Replacements in a nanobody modelled against a dinitrogenase iron-molybdenum cofactor biosynthesis domain-containing protein

A phenylalanine in a loop near the C-terminus marked the site on the target, a dinitrogenase iron-molybdenum cofactor biosynthesis domain-containing protein. The binder was a 112-residue nanobody (VHH). Every structure and effect on binding described here came from computation, not experiment.

Target sequence: MSTEKFKTAFIAYVPDAEPQRDKCKIETSLYELTSILVKDEDQAIEVCQELVKQGIHSIILCPGFTHKTIGKIIEATGEKVGISVARGDDKSTKIALKAMEEAGWFKEKSKE

Starting binder sequence: EVQLVESGGGLVQAGGSLRLSCVASGIDHDFPWAAWYRQPPGNERDWVATILGGATLYADSVKGRFTVSRDNAKNTLYLQMNSLEPEDTATYYCWDMPLNIWGQGTLVTVSS

Predicted complex (target, then binder):
Amino acid sequence: MSTEKFKTAFIAYVPDAEPQRDKCKIETSLYELTSILVKDEDQAIEVCQELVKQGIHSIILCPGFTHKTIGKIIEATGEKVGISVARGDDKSTKIALKAMEEAGWFKEKSKE
Amino acid sequence: EVQLVESGGGLVQAGGSLRLSCVASGIDHDFPWAAWYRQPPGNERDWVATILGGATLYADSVKGRFTVSRDNAKNTLYLQMNSLEPEDTATYYCWDMPLNIWGQGTLVTVSS
């Protein structure tokens, strides 16, 4: 008897991400969550397509995804994977933006 | 090949106003997560403002004078600059997180 876990992924934009390096998995006997960071839309679509090949059931996208990219991901996954998008209230998102500024997200990196 | 194209720069006297625009060439793009930067002559590129969803954050030097916004119907990102000062003289660039690209810039010169 085999029982497949419910497999999900969370995808977030991070400017310096490398998705093959910057991922982790948390699992229980029922559930599998893989978090993967991507640096742009092209990587996001590629990662989602690979996750479909690996049997992912649901993908959760961070708030920074465009409506058009969400649509591309739904199409690229054959409409067989659940797609959800995390939402932030505007006041709550402003708190996160301040933290990103303090962490150096908005500094110009003249050295790459 | 997608490029961001800034426009609306020019010569303006201190106390004046300008509105900058940014569009993504060749595609419809709604700028869910984007920013404005500026590079004063002979200096590094400095962060000006960021928009993510409905939330905005501004550098202290422009707060209260500059407003970032977008028009989803026109797929255009804006920077409204009021009460301009000579120190606002710079080449202004837009940056887009999902596309992870920069524009080529538009020059703003503020004379005293």

Numbering was sequential along each chain and followed no antibody scheme. In the starting model, target Phe106 lay against binder Tyr37, Trp47 and Thr50. The binder's CDR2 ran along the target helix spanning Asp90 to Glu101, its CDR1 reached target Tyr13, Gly64, Thr66 and Lys68, and its CDR3 met target Tyr13, Pro15 and Glu41. Each step made replacements in the reference, the best binder up to that point, and was compared with it.

Step 1. The replacements were p.Gly54Asn + p.Ala55Asp + p.Asn100Trp. In CDR2, Gly54 had grazed target Asp90, and Ala55 had rested on target Asp90, Thr93 and Lys94; Asn100 in CDR3 had brushed target Pro15, Lys39 and Asp40. The predicted verdict was a severely impaired binder, and the starting design remained the reference. No reliable complex emerged. A new carboxylate beside target Asp90 may have been repelled, but the replacements were not tested separately.

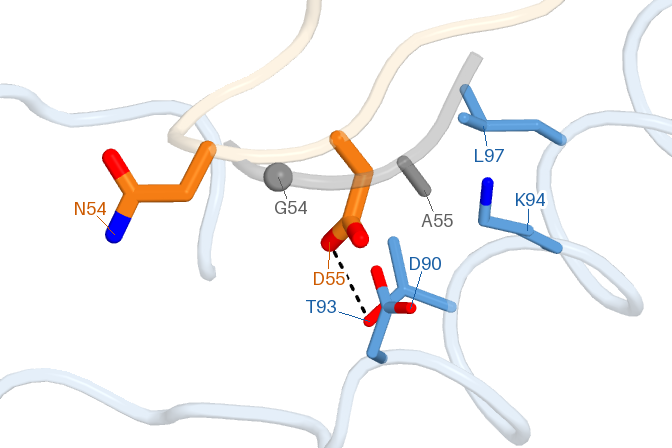
Close-up of p.Gly54Asn + p.Ala55Asp with target Asp90, Thr93, Lys94 and Leu97, showing old side chains in gray, new ones in orange and target residues in blue. Here and below, any dashes link polar atoms that lie close in one sampled model; the text follows the consensus of the predictions, so the two can differ.

Step 2. The replacements were p.Asp28Glu + p.Thr56Ser + p.Leu57Phe. Asp28 in CDR1 had made a backbone hydrogen bond to target Lys68. In CDR2, Thr56 had skimmed target Lys94 and Leu97, and Leu57 had lain against target Leu97, Lys98 and Glu101. Following these changes, predicted binding was reduced, and they were dropped. The variant could not be placed with confidence, leaving no contacts to explain the decline.

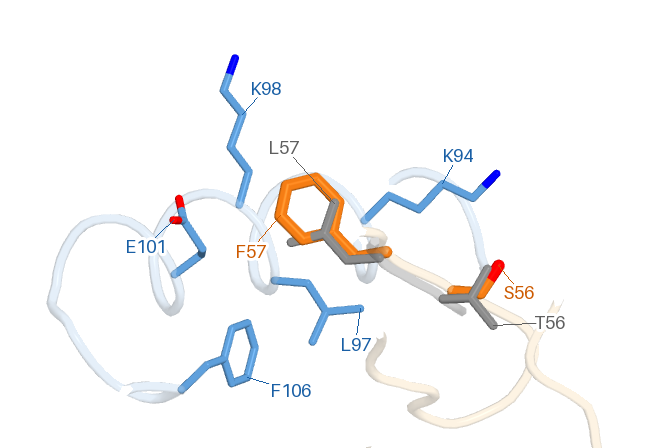
Close-up of p.Thr56Ser + p.Leu57Phe with target Lys94, Leu97, Lys98 and Glu101.

Step 3. The replacement was p.Leu52Asn, at a CDR2 residue that had rested on Thr93 and Leu97 of the target helix. With asparagine present, the binder's hold was predicted to loosen greatly, and leucine was kept. No dependable pose was obtained. Asparagine is close to leucine in size but polar, so the likely cost was placing an amide against a largely nonpolar patch.

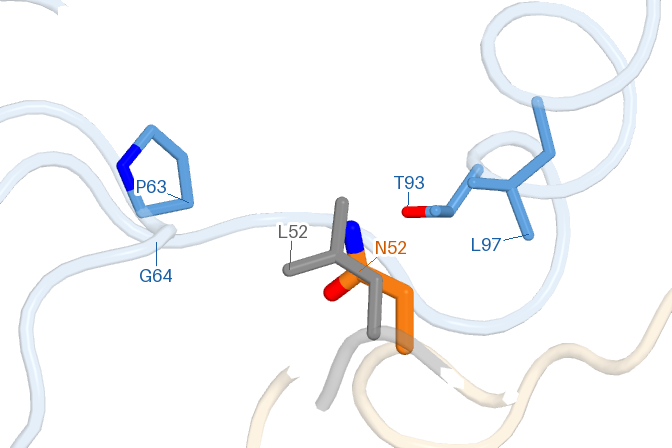
Close-up of p.Leu52Asn with target Pro63, Gly64, Thr93 and Leu97.

Step 4. The replacement was p.Leu57Trp, where the CDR2 leucine had contacted target Leu97, Lys98 and Glu101. This variant was a stronger predicted binder than the reference and took its place. Trp57 kept those contacts and added a hydrogen bond to target Glu101. Elsewhere, binder Pro32 met target Gly64, Gly54 and Asn100 gained hydrogen bonds to target Asp90 and Pro15 respectively, and Ala55 lost target Lys94. The indole probably suited this helix by combining a broad nonpolar face with an NH donor.

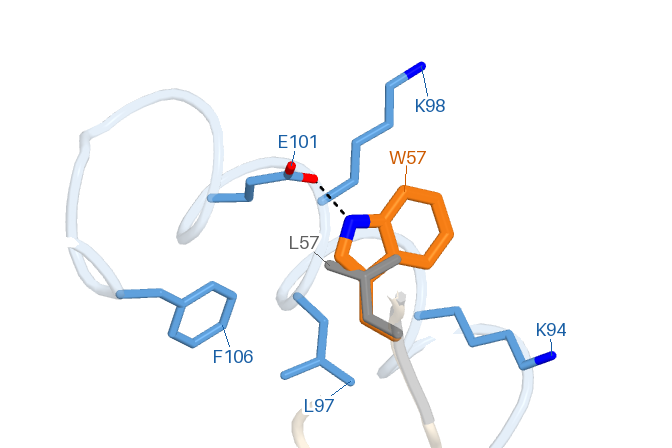
Close-up of p.Leu57Trp with target Lys94, Leu97, Lys98 and Glu101.

Step 5. The replacement was p.Pro32Tyr, in CDR1, where proline had sat against target Gly64, Phe65 and Thr66. With tyrosine, the binder appeared in the model to bind more tightly, and it became the reference. Tyr32 gave up target Phe65 but reached target Arg87, packing against it and forming a hydrogen bond. Binder Asp30 gained a salt bridge to target Lys68, while Asp28 stopped packing on that lysine and Gly54 lost its hydrogen bond. The longer, hydroxyl-tipped side chain probably helped by engaging an arginine beyond proline's reach.

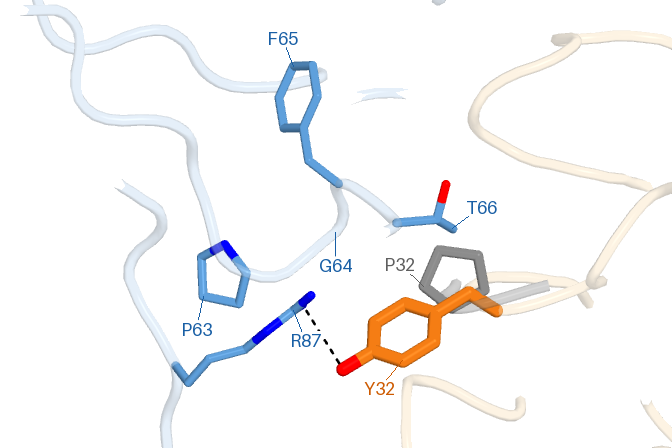
Close-up of p.Pro32Tyr with target Gly64, Phe65, Thr66 and Arg87.

Step 6. The replacement was p.Met97Arg, at a CDR3 residue that had leaned on target Tyr13 and Pro15. The computed verdict was a roughly equivalent binder, so the reference stood. Arg97 exchanged that packing for a hydrogen bond to the backbone of target Lys39, and binder Asn100 met target Asp40. The Asp30 salt bridge disappeared, as did the contacts of binder Tyr32 with target Gly64 and binder Trp95 with target Pro15. Gains and losses apparently balanced.

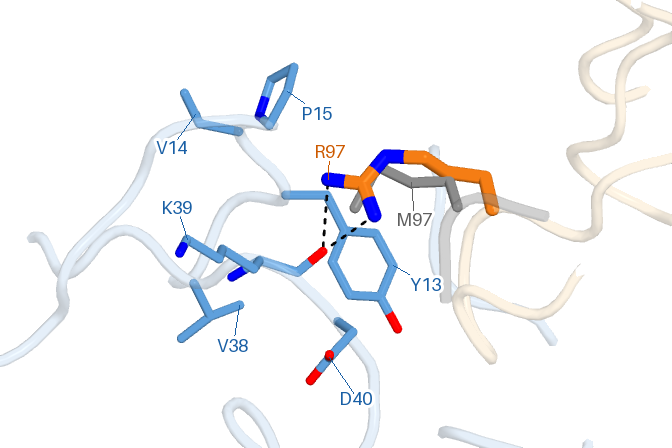
Close-up of p.Met97Arg with target Tyr13, Pro15, Lys39 and Asp40.

Step 7. The replacement was p.Leu99His, where the CDR3 leucine had only grazed target Asp40. Following this change, modelled binding was reduced, and the variant was set aside. His99 lay at the fringe of target Asp40 and Glu41 without bonding to either. Binder Trp95 and Met97 both lost target Pro15, and the Asp30 salt bridge opened. In this setting, histidine seemed to disturb its neighbours without compensation.

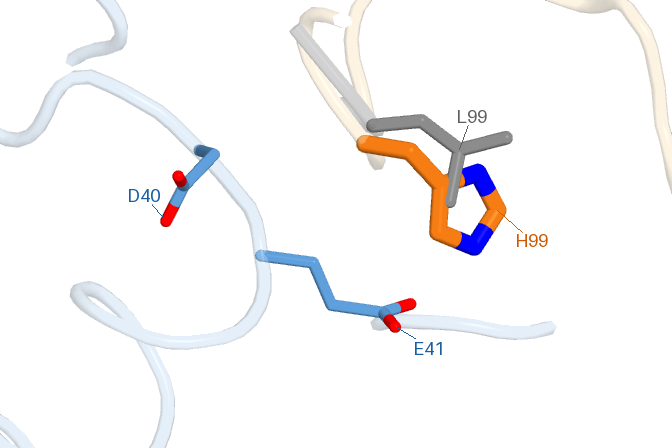
Close-up of p.Leu99His with target Asp40 and Glu41.

Step 8. The replacements were p.Thr50Ser + p.Thr56Pro + p.Tyr58Asn, all in CDR2. Thr50 had packed against target Phe106, Thr56 had skimmed target Lys94 and Leu97, and Tyr58 had brushed target Glu101. With these present, the hold was predicted to loosen, and the reference was retained. Ser50 still met target Phe106, Pro56 settled on target Lys94, and Asn58 made no lasting contact. Binder Met97 gained target Val14, but the Asp30 salt bridge and some packing by binder Tyr32 and Trp95 were lost. The contacts did not single out a cause.

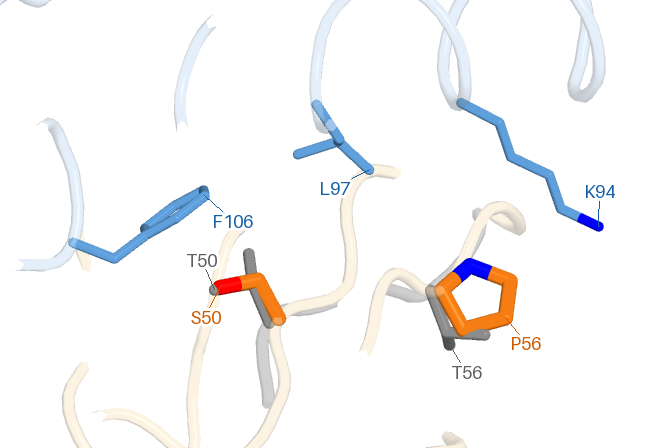
Close-up of p.Thr50Ser + p.Thr56Pro with target Lys94, Leu97 and Phe106.

Step 9. The replacement was p.Tyr58Lys, at the CDR2 tyrosine that had lightly touched target Glu101. This variant differed little from the reference in predicted binding and was not adopted. Lys58 formed no persistent contact, despite its charge being opposite to the glutamate's. The position was probably too peripheral to contribute much.

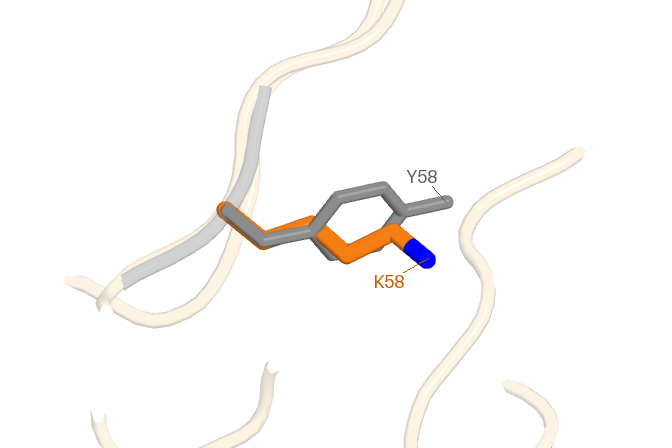
Close-up of p.Tyr58Lys, with no target residue near enough to be drawn.

Step 10. The replacements were p.Asp28Arg + p.Tyr32Asn + p.Leu99Pro. Asp28 had made its backbone hydrogen bond to target Lys68; Tyr32 had contacted target Gly64 and Thr66 and bonded to target Arg87; Leu99 had grazed target Asp40. With these changes, the binder appeared by computation to bind far less tightly, and they were discarded. No credible pose was found. A positive charge near target Lys68, loss of the tyrosine ring and a constrained CDR3 backbone were all possible causes.

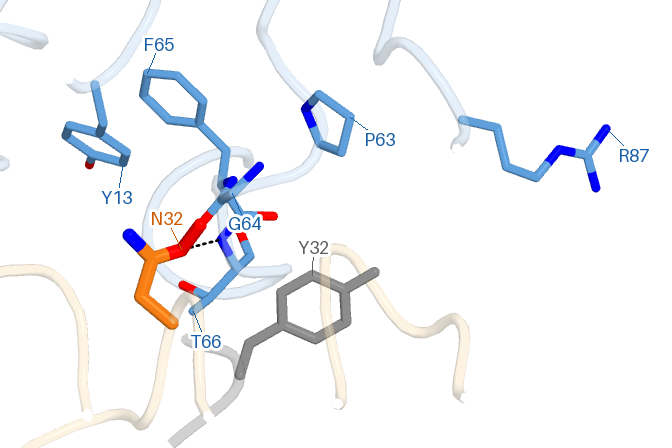
Close-up of p.Tyr32Asn with target Gly64, Thr66 and Arg87.

Step 11. The replacements were p.Asp30Glu + p.Leu99Tyr + p.Asn100Trp. Asp30 in CDR1 had packed against target Lys68 and formed a salt bridge with it. Leu99 had grazed target Asp40, and Asn100 had hydrogen-bonded to the backbone of target Pro15 and Lys39. The predicted verdict was a greatly impaired binder, leaving the reference unchanged. The binding mode was uncertain. Adjacent large aromatics may have crowded CDR3; p.Asn100Trp had also featured in step 1, but was never tested alone.

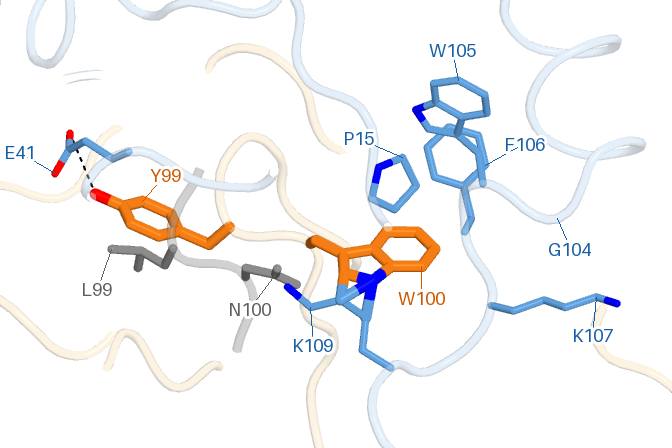
Close-up of p.Leu99Tyr + p.Asn100Trp with target Pro15, Glu41, Trp105 and Lys109.

Step 12. The replacement was p.Asp28Tyr, at the CDR1 residue with the backbone hydrogen bond to target Lys68. Following this change, predicted binding was sharply reduced, and aspartate was kept. The backbone bond survived, and binder Leu99 gained target Glu41. However, the Asp30 salt bridge was lost, binder Tyr32 left target Gly64, and binder Trp33 left target Trp105. The short acidic side chain may have helped seat CDR1 beside the lysine, although charge alone might not suffice, since the variant carrying glutamate in step 2 had also declined.

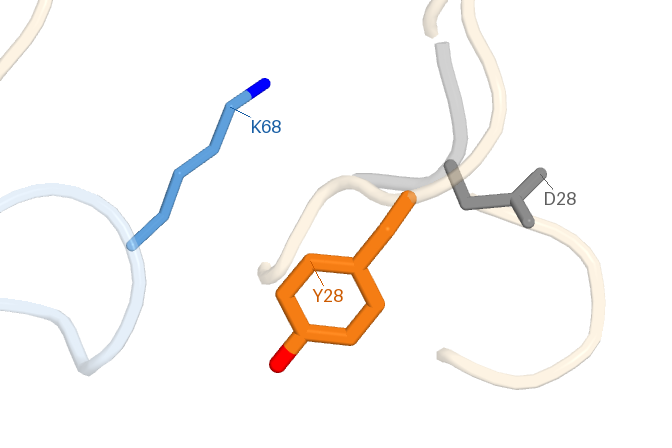
Close-up of p.Asp28Tyr with target Lys68, the old binder laid onto the new pose.

Step 13. The replacements were p.Tyr32Trp + p.Leu52Thr + p.Thr56Ala. Tyr32 had lain against target Gly64, Thr66 and Arg87, hydrogen-bonding to the last. Leu52 had covered target Thr93 and Leu97, and Thr56 had skimmed target Lys94 and Leu97. With these present, the hold was expected to loosen markedly, and none was carried forward. Trp32 kept the packing but bonded to the backbone of target Pro63 instead of Arg87. Thr52 lost target Leu97, and Ala56 remained marginal. Either the lost arginine bond or the more polar residue 52 could have been responsible.

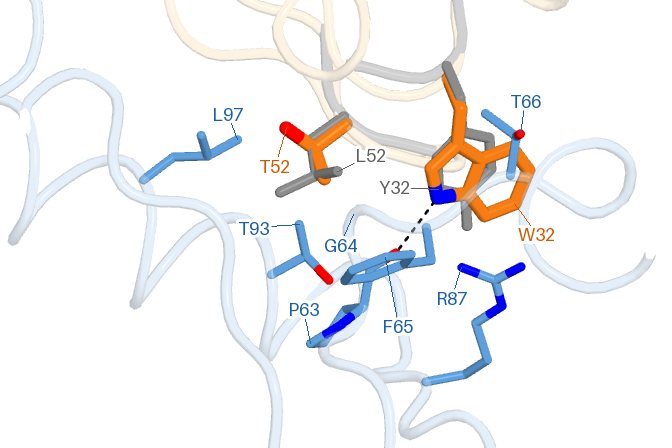
Close-up of p.Tyr32Trp + p.Leu52Thr with target Pro63, Arg87, Thr93 and Leu97.

Step 14. The replacement was p.Trp57Leu, restoring the original residue where tryptophan had spanned target Lys94, Leu97, Lys98 and Glu101 and hydrogen-bonded to the glutamate. This variant was a weaker predicted binder than the reference, so tryptophan stayed. Leu57 neither reached target Lys94 nor bonded to target Glu101, and the Asp30 salt bridge was lost. Together with step 4, this suggested that the indole's size and donor group were useful here.

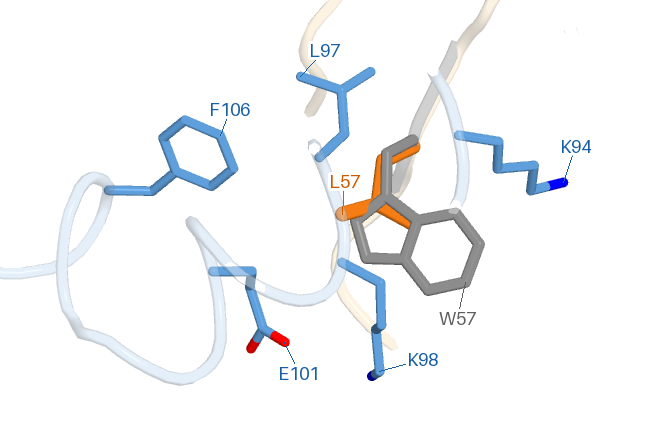
Close-up of p.Trp57Leu with target Lys94, Leu97, Lys98 and Glu101.

Step 15. The replacement was p.Trp95Gly, at the base of CDR3, where tryptophan had rested on target Pro15. With glycine, the binder appeared in the model to bind less tightly, and the reference stood. Gly95 made no stable contact. Binder Met97 lost target Tyr13, Tyr32 lost target Gly64 and the Asp30 salt bridge opened, although binder Leu99 gained target Glu41. The large ring probably supported the surrounding loops as well as touching the target.

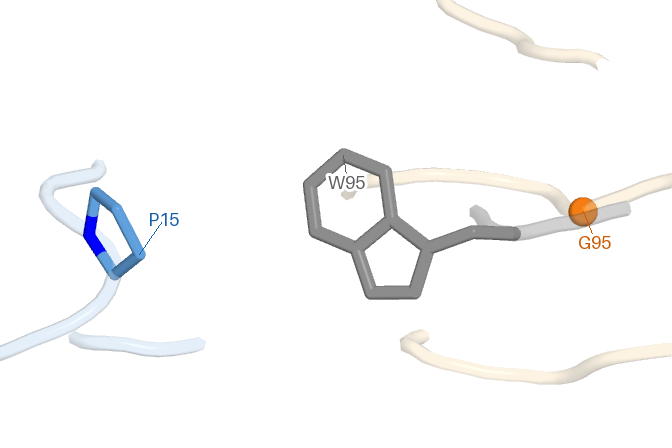
Close-up of p.Trp95Gly with target Pro15.

Step 16. The replacement was p.Leu52Val, where the CDR2 leucine had covered target Thr93 and Leu97. The computed verdict was an essentially equivalent binder, and leucine was retained. Val52 preserved both contacts. Binder Thr50 gained target Leu97, Gly54 made a backbone hydrogen bond to target Asp90, and Asp28 formed a salt bridge with target Lys68. Set against asparagine in step 3 and, less directly, threonine in step 13, this suggested that nonpolar character mattered more than length.

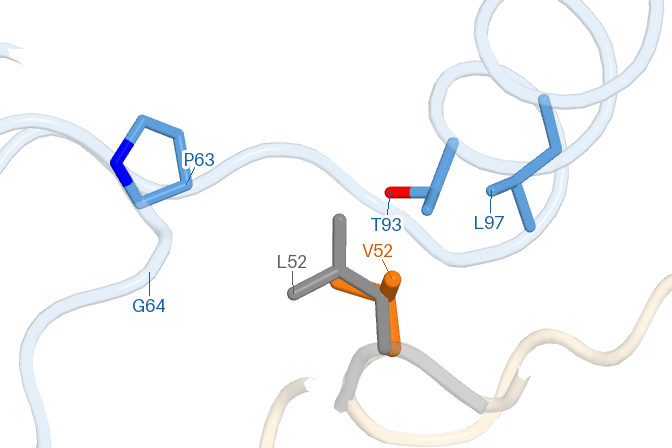
Close-up of p.Leu52Val with target Thr93 and Leu97.

Step 17. The replacements were p.His29Ile + p.Met97Arg + p.Leu99His. His29 in CDR1 had brushed target Lys68, Met97 had leaned on target Tyr13 and Pro15, and Leu99 had grazed target Asp40. Following these changes, predicted binding was enhanced, and the variant became the reference. Ile29 stayed marginal, Arg97 bonded to the backbone of target Lys39, and His99 now packed against and hydrogen-bonded to target Glu41. Binder Asp28 traded its backbone bond to target Lys68 for packing and a salt bridge, taking over from Asp30, which bonded to target Thr66. Binder Trp95 lost target Pro15. Alone, p.Met97Arg had been neutral and p.Leu99His unfavorable, so the gain presumably came from their combination, from Ile29 reshaping CDR1, or both.

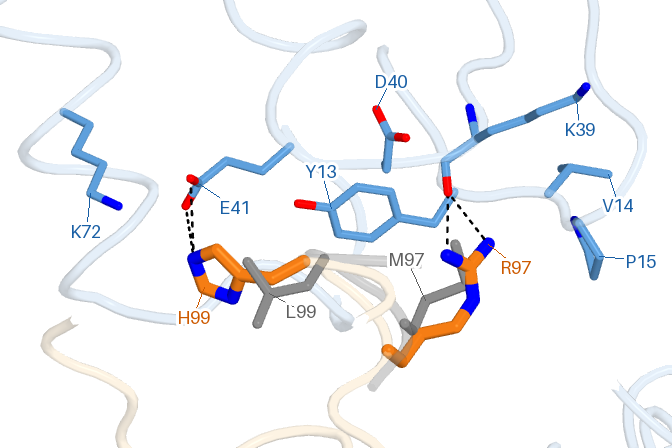
Close-up of p.Met97Arg + p.Leu99His with target Tyr13, Pro15, Lys39, Asp40 and Glu41.

Step 18. The replacements were p.Asp30Ser + p.Trp57Thr + p.Arg97Ile. Asp30 had contacted target Thr66 and Lys68, bonding to the threonine. Trp57 had spanned the target helix from Lys94 to Glu101, and Arg97 had bonded to the backbone of target Lys39. With these present, the hold was predicted to loosen substantially, and they were rejected. No trustworthy pose resulted. Each replacement removed a hydrogen-bonding side chain; step 14 made the loss of tryptophan a likely contributor, though its share was unknown.

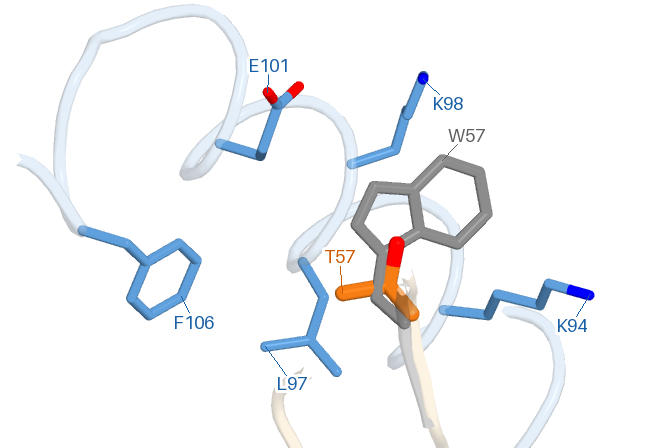
Close-up of p.Trp57Thr with target Lys94, Leu97, Lys98 and Glu101.

The best design overall was that of step 17, carrying p.His29Ile + p.Pro32Tyr + p.Leu57Trp + p.Met97Arg + p.Leu99His. Its predicted binding was far better than that of the starting design, and its interface was modelled with moderate confidence.

Final binder sequence: EVQLVESGGGLVQAGGSLRLSCVASGIDIDFYWAAWYRQPPGNERDWVATILGGATWYADSVKGRFTVSRDNAKNTLYLQMNSLEPEDTATYYCWDRPHNIWGQGTLVTVSS

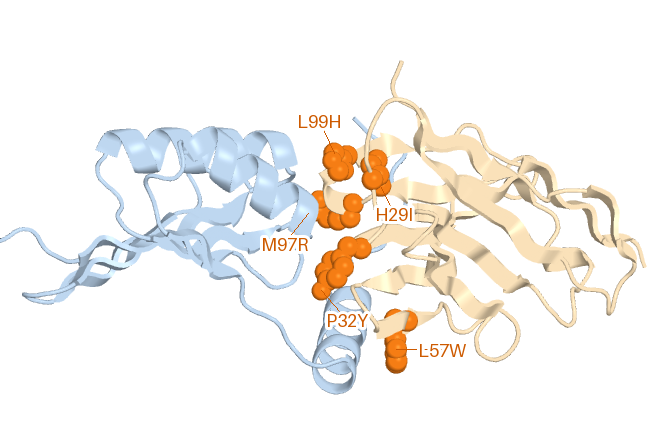
The whole final complex, with the target in pale blue, the binder in pale orange and side chains that differ from the start as orange spheres.

Along the target helix, the predictions favored a nonpolar side chain at binder position 52, leucine or valine, against target Thr93 and Leu97, and tryptophan at 57 to cover the helix and bond to target Glu101. In CDR1, they favored tyrosine at 32 to reach target Arg87, with aspartates at 28 and 30 beside target Lys68 and Thr66, although position 30 was never changed alone. In CDR3, they favored keeping Trp95, and favored the hydrogen-bond donors Arg97 and His99, facing target Lys39 and Glu41, only in the combination that included Ile29.

Binder Trp33, Tyr37, Trp47 and Pro98 also carried the modelled interface, around target Tyr13, Glu41, Met100, Trp105 and Phe106, but were never varied. Binder position 58 appeared tolerant. The predictions argued against asparagine at binder position 52, tyrosine at 28, glycine at 95, a return to leucine at 57 and histidine at 99 on its own. On the weaker evidence of combined replacements, they also discouraged an acid at binder position 55, next to target Asp90, and tryptophan at binder position 100.